Interviewer: The target is the KEOPS complex Pcc1-like subunit from Methanosarcinaceae, with this sequence: MDSYSETIIETPDALKLYLSVKPELDRLVTDRSSIEMDVKDYQLIMRVTSDDLISMRSTLNTWYRLVKVASEMISLTSSN

The starting minibinder is: MMRIYVYVWVDGKLKLAVVATIDDNGKVLSFEQKTFNEPDDPAEPEFRLVKEKGSKRPTPEFVVRRKQ

Backbone model:
Amino acid sequence: MDSYSETIIETPDALKLYLSVKPELDRLVTDRSSIEMDVKDYQLIMRVTSDDLISMRSTLNTWYRLVKVASEMISLTSSN
Amino acid sequence: MMRIYVYVWVDGKLKLAVVATIDDNGKVLSFEQKTFNEPDDPAEPEFRLVKEKGSKRPTPEFVVRRKQ
């Protein structure tokens, strides 16, 4: 049974997050799940298709951690 | 302000699972997880907000909950 999820993070910094995370995304490619990431209208969108919930969990949690790190980096450098 | 929406595909339907709002300081202003599976489903997606040591912002964490 295939699993699919879509996470939308709405923030004024969506483009910055996308640019920060995108290079790391290539290292998350696995045979059991696929990841697509997009940005538009202040929304960072991540879509995951996976063969099972365990693979889905691993992919989602890794991406969420990358986004967290990126958001904290943006906050540290922010004069915004 | 960061708003997080998580959708999960369950039983041929895309369902909204989580809505969270977190301010710029990392404070959770709201967090709602919607139940979209029947209680007898053997494996249910579940999300939590987790704050790691040294981090200012919580993040969602997807947890696979096992039913006995």

Designer: Every structure and outcome we discuss is a computational prediction, not an experimental measurement.

Interviewer: Is binding impaired by R57Y in the binder?

Designer: Not at all; it's predicted to be enhanced, and this candidate becomes the template, the design that further changes build on. In a binder loop, Arg57 hydrogen-bonds to the target's Ser71 and rests against it. Tyrosine gives up that bond but lies along the target helix at Ser71, Glu72 and Ser75, keeping the backbone hydrogen bond to Glu72. Neighbouring binder Lys56 also gains a bond to Ser75. The benefit may come from removing a positive charge near target Lys68, so I wouldn't assume the ring is responsible.

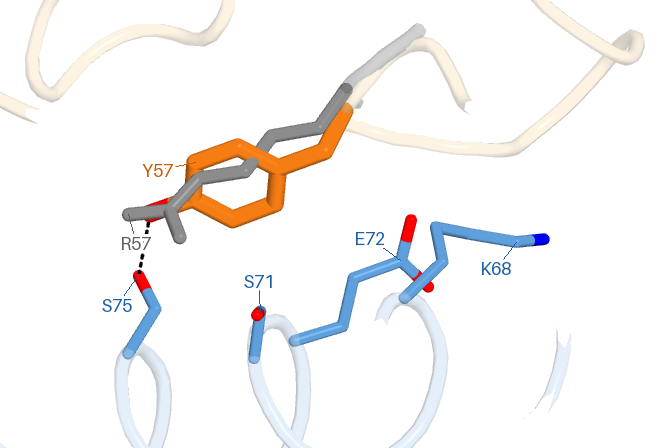
R57Y, with the old side chain in gray, the new one in orange, and target Lys68, Ser71, Glu72 and Ser75 in blue. Each close-up shows one of several predicted models, with close polar atoms joined by dashes; the text goes by what most predictions agree on, which may be fewer bonds.

Interviewer: Is the effect of S55H on affinity positive, negative, or null?

Designer: Null, as modelled, so the template stays. The binder's loop residue Ser55 hydrogen-bonds to target Lys68, whereas histidine simply leans against that lysine. This suggests the small polar side chain's bond is replaceable.

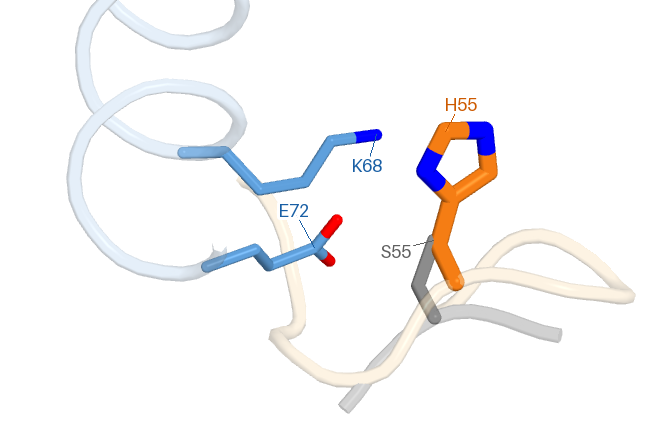
S55H beside target Lys68 and Glu72.

Interviewer: Can you tell me whether E61D improves or worsens binding to the target?

Designer: Neither; the prediction looks neutral, and we keep Glu61. That residue, in the binder's fifth strand, only grazes target Asn61. The shorter aspartate forms a hydrogen bond with it, but binder Thr59 loses its bond to the backbone of target Tyr64, perhaps cancelling any gain.

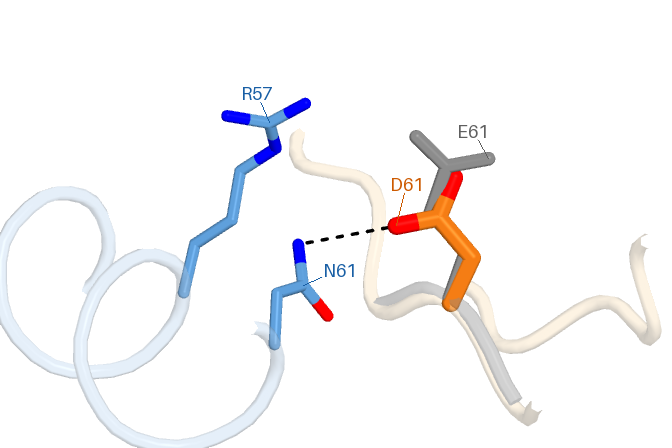
E61D with target Arg57 and Asn61.

Interviewer: Should I prioritize V63W when choosing which binders to make?

Designer: No particular reason; computed binding is about the same, and the template stands. Tryptophan reaches from the fifth strand to lie against the target's Arg57, which valine hardly meets. Meanwhile, binder Val64 loses its contact with that arginine, so the added bulk seems only to move a contact between neighbours.

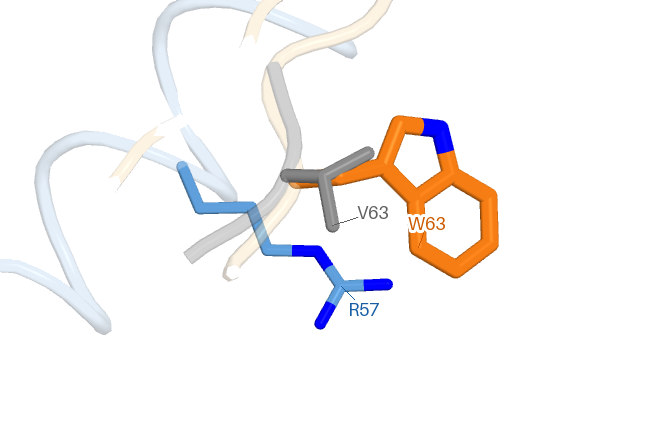
V63W next to target Arg57.

Interviewer: So if I introduce Y5G and E61P together, does binding go down?

Designer: Yes, predicted binding drops sharply, and neither is kept. In the template, first-strand Tyr5 pairs its backbone with target Ile8 and packs against it, while binder Glu61 just brushes target Asn61. With both changes, the binder can't be placed on the target reliably. Glycine removes packing and loosens a strand, and proline removes a backbone hydrogen-bond donor, so either or both could be responsible.

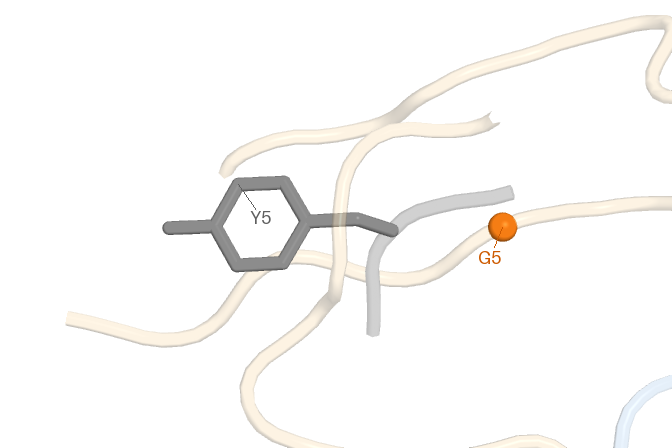
Y5G, with the old binder laid onto the new pose and no target residue near enough to draw.

Interviewer: Does the P45Y variant represent an improvement in binding to the target?

Designer: Yes, a predicted improvement, and it becomes the template. Neither proline nor tyrosine at this fourth-strand position touches the target consistently here, so direct contacts don't explain it. Elsewhere, binder Val64 picks up target Ile54. One possibility is that tyrosine, which generally suits strands better than proline does, steadies the binder's sheet.

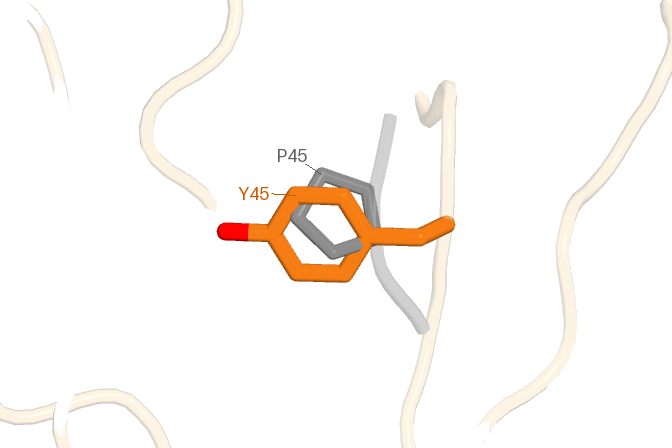
P45Y, with no target residue close enough to show.

Interviewer: Is binding impaired by P60G?

Designer: No, it's expected to be preserved, though the template keeps Pro60. That fifth-strand proline sits against target Tyr64, which glycine scarcely reaches. Binder Phe62 and Val64 also lose some packing, but binder Ile4 gains contact with target Ile9, and binder Thr59 bonds to the backbone of target Arg65. These shifts may balance out.

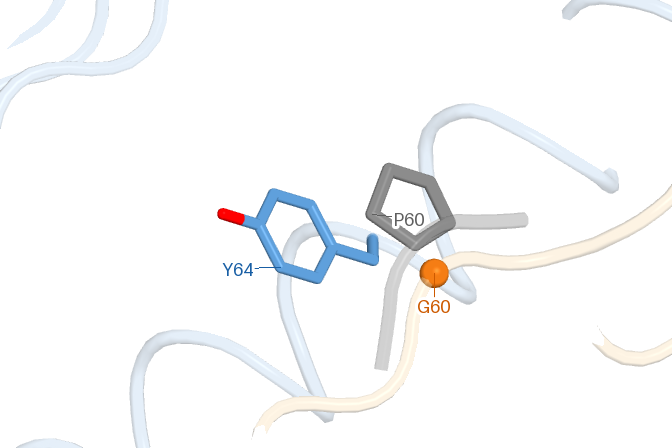
P60G alongside target Tyr64.

Interviewer: Is the combined effect of Y7R and V8L on affinity positive, negative, or null?

Designer: Strongly positive in the prediction, and both enter the template. They sit in the first strand, which runs alongside a target strand. Binder Arg7 keeps tyrosine's backbone pairing with target Glu6 but loses its packing on target Ile8. Binder Val8 only skims target Tyr4 and Ser5, whereas the longer leucine reaches Met56 on a target helix, a good hydrophobic match. Binder Asp11 also gains packing on target Met1 and hydrogen bonds to the backbone of target Asp2, extending the pairing. Both features plausibly help, but I can't credit either change alone.

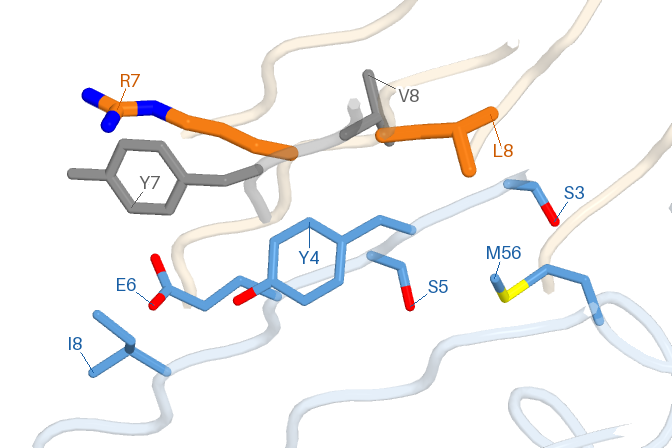
Y7R and V8L among target Ser3, Tyr4, Ser5, Glu6, Ile8 and Met56.

Interviewer: Can you tell me whether Y45W improves or worsens binding?

Designer: It worsens predicted binding, so Tyr45 stays. In the current template, that tyrosine does rest on target Leu53, and tryptophan does the same. The contacts leave the loss unexplained, though the larger ring may fit less comfortably.

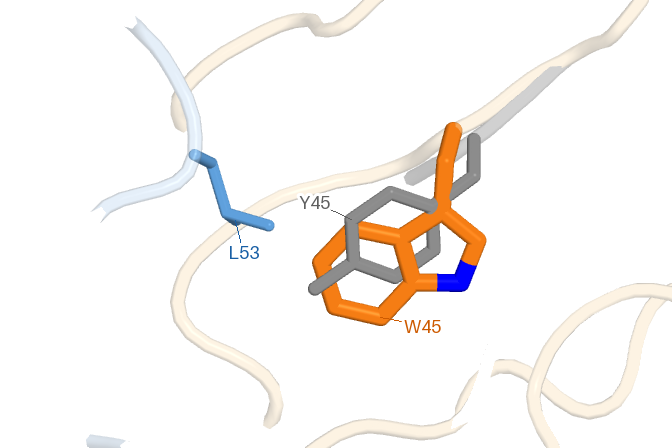
Y45W near target Leu53.

Interviewer: Should I prioritize the candidate combining Y57I and E61D?

Designer: No particular reason; modelled binding is essentially unchanged, and we adopt neither. Binder Ile57 packs against target Lys68, Ser71 and Glu72, giving up tyrosine's Ser75 contact and the backbone bond to Glu72. Binder Asp61 again bonds to target Asn61, and binder Thr59 gains a bond to Lys68. It looks like an even trade.

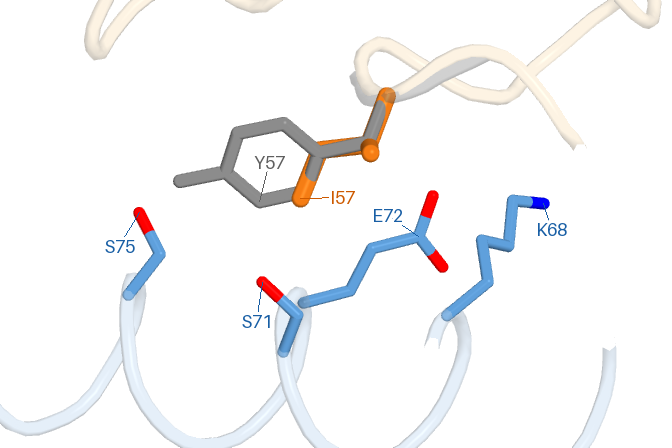
Y57I with target Lys68, Ser71, Glu72 and Ser75.

Interviewer: So if I introduce K56G, does binding go down?

Designer: Yes, it's predicted to drop, and we retain Lys56. This loop lysine both packs against and hydrogen-bonds to target Ser75, while its backbone bonds to target Glu72. Glycine loses those contacts, and binder Tyr57 loses its own backbone bond to Glu72. A new bond from binder Ser55 to Glu72 apparently can't compensate. Glycine's flexibility may let the loop slip from its seat on the helix.

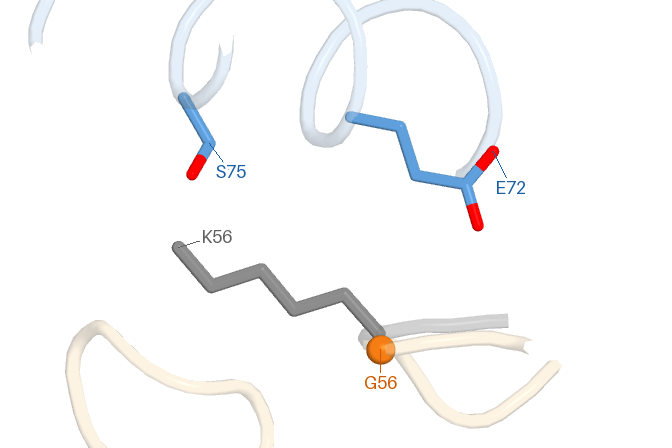
K56G beside target Glu72 and Ser75.

Interviewer: Does the Y57L variant represent an improvement in binding?

Designer: No; computed binding is neither better nor worse, so the template keeps tyrosine. Leucine preserves the packing on target Ser71 and Glu72 and the backbone bond to Glu72, losing only the Ser75 contact. An aromatic ring seems unnecessary here.

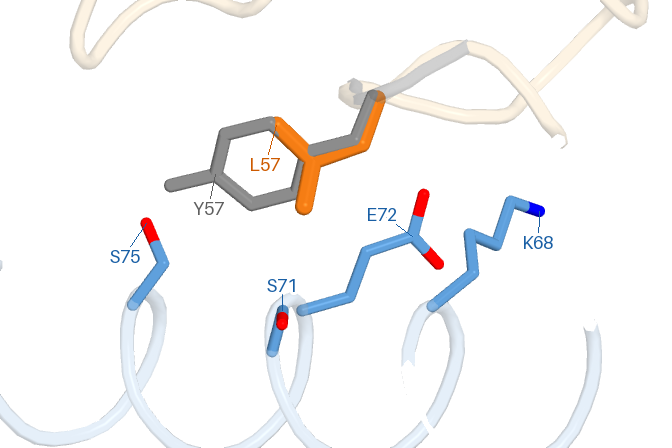
Y57L facing target Lys68, Ser71, Glu72 and Ser75.

Interviewer: Is binding impaired by Y57S?

Designer: No, it's preserved in the prediction, with no change of template. Serine loses tyrosine's packing, but keeps the backbone bond to target Glu72 and adds a side-chain hydrogen bond to it. Binder Thr59 also bonds to target Lys68. Polar contacts can apparently stand in for packing on this polar stretch of helix.

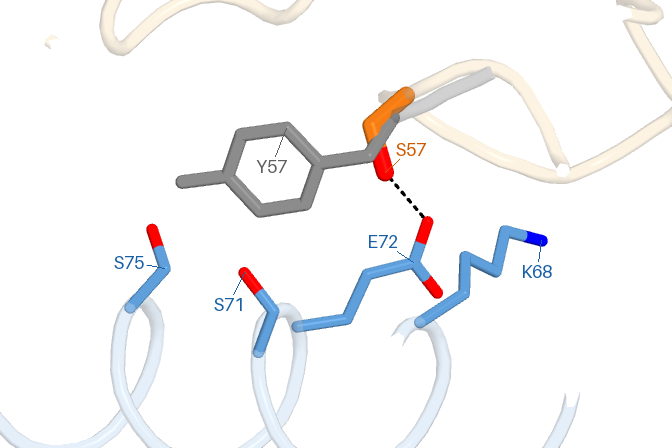
Y57S near target Lys68, Ser71, Glu72 and Ser75.

Interviewer: Is the effect of I4M on affinity positive, negative, or null?

Designer: Null, as computed, so Ile4 remains. This first-strand isoleucine makes only glancing contact with target Thr7, Ile8 and Ile9. The longer, flexible methionine settles against target Thr7, Ile9 and Tyr64. That extra contact brings no clear benefit, perhaps because holding a flexible side chain still has a cost.

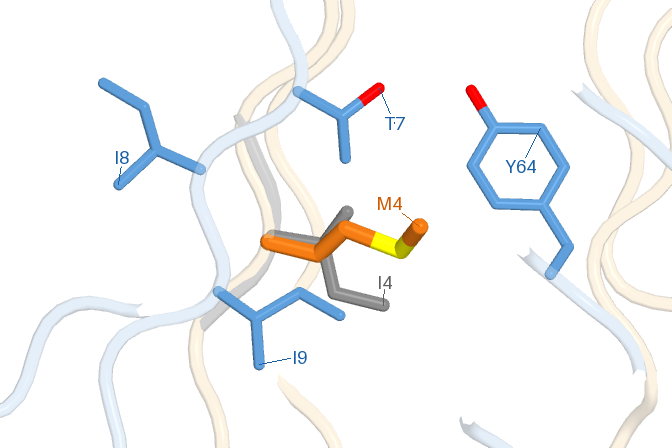
I4M among target Thr7, Ile8, Ile9 and Tyr64.

Interviewer: Can you tell me whether F62G improves or worsens binding?

Designer: It worsens modelled binding, and we keep Phe62. From the fifth strand, its ring lies against the target's Arg57 and Leu60, while its backbone bonds to target Asn61. Glycine retains the bond but loses the packing, which suggests that covering this helical surface matters.

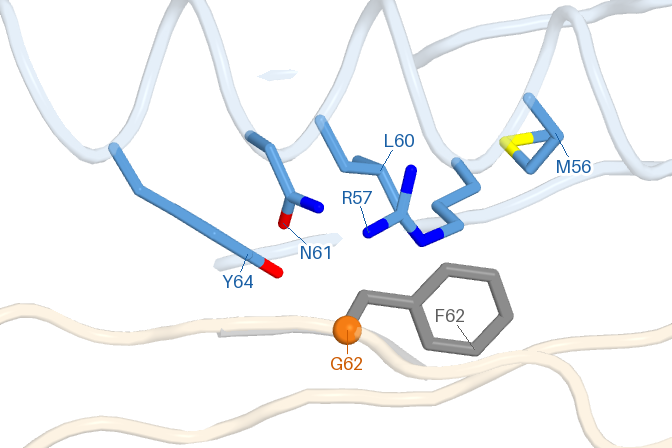
F62G with target Met56, Arg57, Leu60, Asn61 and Tyr64.

Interviewer: Should I prioritize F62R?

Designer: No, deprioritize it and stay with the template; predicted binding falls steeply. Arginine makes no lasting target contact, losing both the ring's packing and the backbone bond to target Asn61. Binder Val63 now meets target Leu60 and Tyr64, suggesting that the strand shifts. A positive charge is probably unwelcome beside hydrophobic Leu60 and the target's own Arg57.

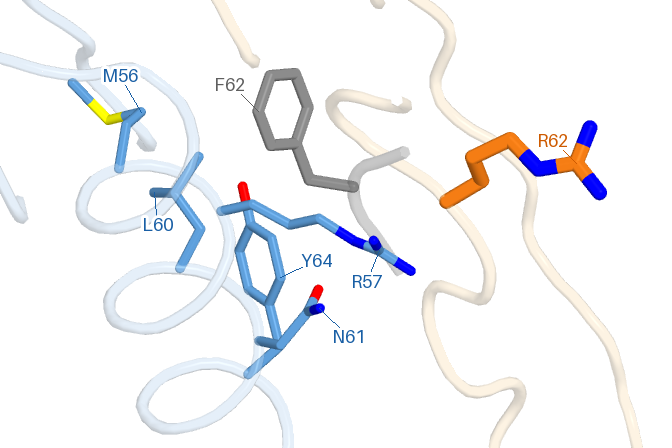
F62R with target Met56, Arg57, Leu60, Asn61 and Tyr64.

Interviewer: So if I introduce T59W, does binding go down?

Designer: Yes, it's expected to drop, so Thr59 stays. This fifth-strand threonine lightly touches target Arg65 and Lys68, whereas tryptophan packs against target Ile9, Val67, Lys68 and Ser71. However, binder Lys56 loses its bonds to target Glu72 and Ser75, and binder Tyr57 comes off Ser71. The large ring seems to win its contacts by displacing the neighbouring loop.

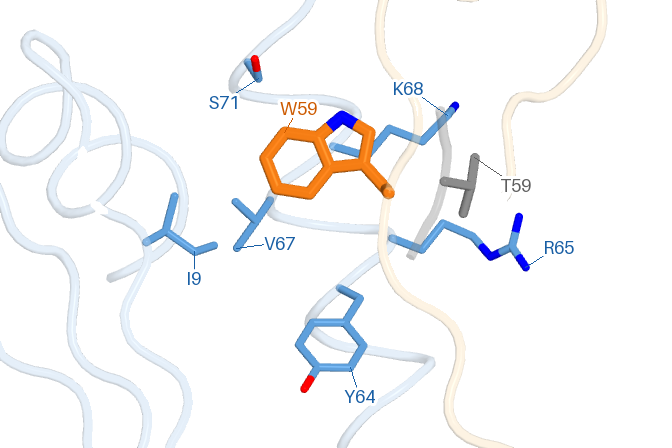
T59W among target Ile9, Tyr64, Arg65, Val67, Lys68 and Ser71.

Interviewer: Does the Y57F variant represent an improvement in binding?

Designer: No; predicted binding is about level, and the template is unchanged. Phenylalanine reproduces tyrosine's packing on target Ser71, Glu72 and Ser75, along with the backbone bond to Glu72. The tyrosine hydroxyl therefore appears dispensable.

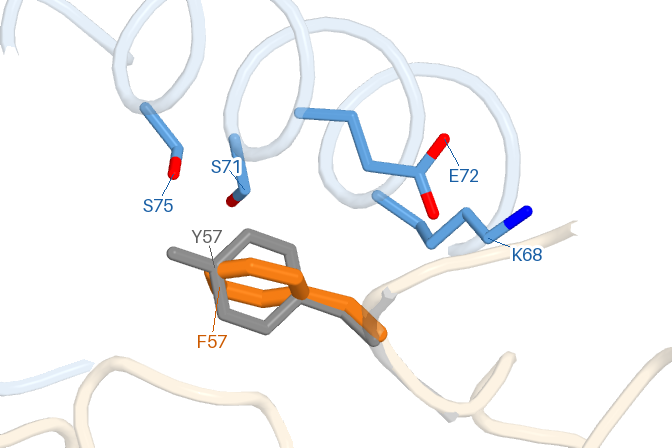
Y57F alongside target Lys68, Ser71, Glu72 and Ser75.

Interviewer: Is binding impaired by T59D?

Designer: No, it's predicted to be preserved, and the template keeps threonine. Aspartate turns a faint contact with target Lys68 into packing and a salt bridge. But binder Glu52 loses its own bridge to that lysine, so one acidic partner seems merely to replace another.

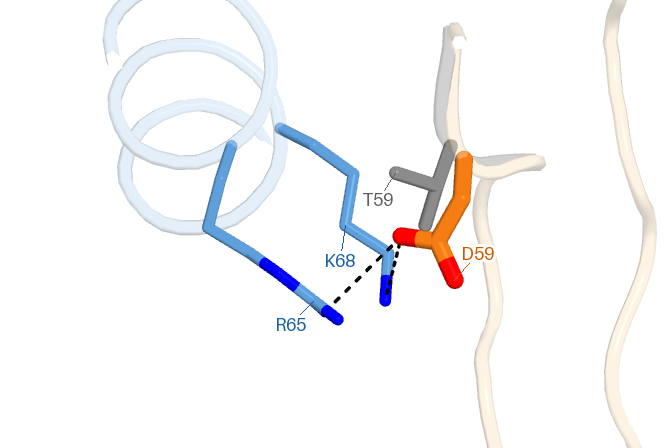
T59D next to target Arg65 and Lys68.

Interviewer: Which design comes out best overall?

Designer: The template carrying Y7R, V8L, P45Y and R57Y. It is predicted to bind far better than the starting design, and its interface is modelled with confidence. Its sequence is: MMRIYVRLWVDGKLKLAVVATIDDNGKVLSFEQKTFNEPDDPAEYEFRLVKEKGSKYPTPEFVVRRKQ

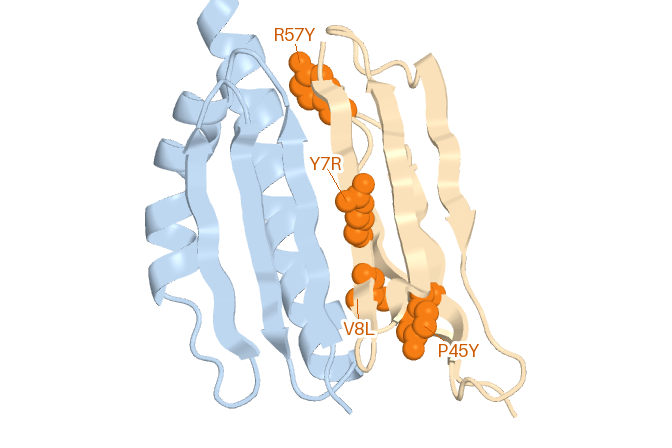
The whole final complex, with the target in pale blue, the binder in pale orange, and the side chains changed by Y7R, V8L, P45Y and R57Y as orange spheres.

Interviewer: What does this target want from a binder?

Designer: The predictions favor a first strand that pairs with the target backbone, running from binder Arg3 through Tyr5, Arg7 and Trp9 to loop residue Asp11, opposite target Glu10, Ile8, Glu6, Tyr4 and Asp2. The rings of Tyr5 and Trp9 add packing, and binder Leu8, favored together with Arg7, reaches target Met56.

On the helical surface, they favor a hydrophobic ring at binder position 62 against target Arg57 and Leu60, and tyrosine over proline or tryptophan at binder position 45, near target Leu53. The binder loop does better with Lys56 holding target Glu72 and Ser75. Binder position 57 is permissive: tyrosine outranks arginine, but phenylalanine, leucine and serine do about as well as tyrosine. An acidic side chain at binder position 52 or 59 can pair with target Lys68, with no evident gain from having both.

They disfavor glycine at binder position 56 or 62, tryptophan at 59, and especially arginine at 62 or the combination of Y5G and E61P. Added bulk and extra contacts don't reliably raise predicted affinity, particularly when they cost hydrogen bonds already in place.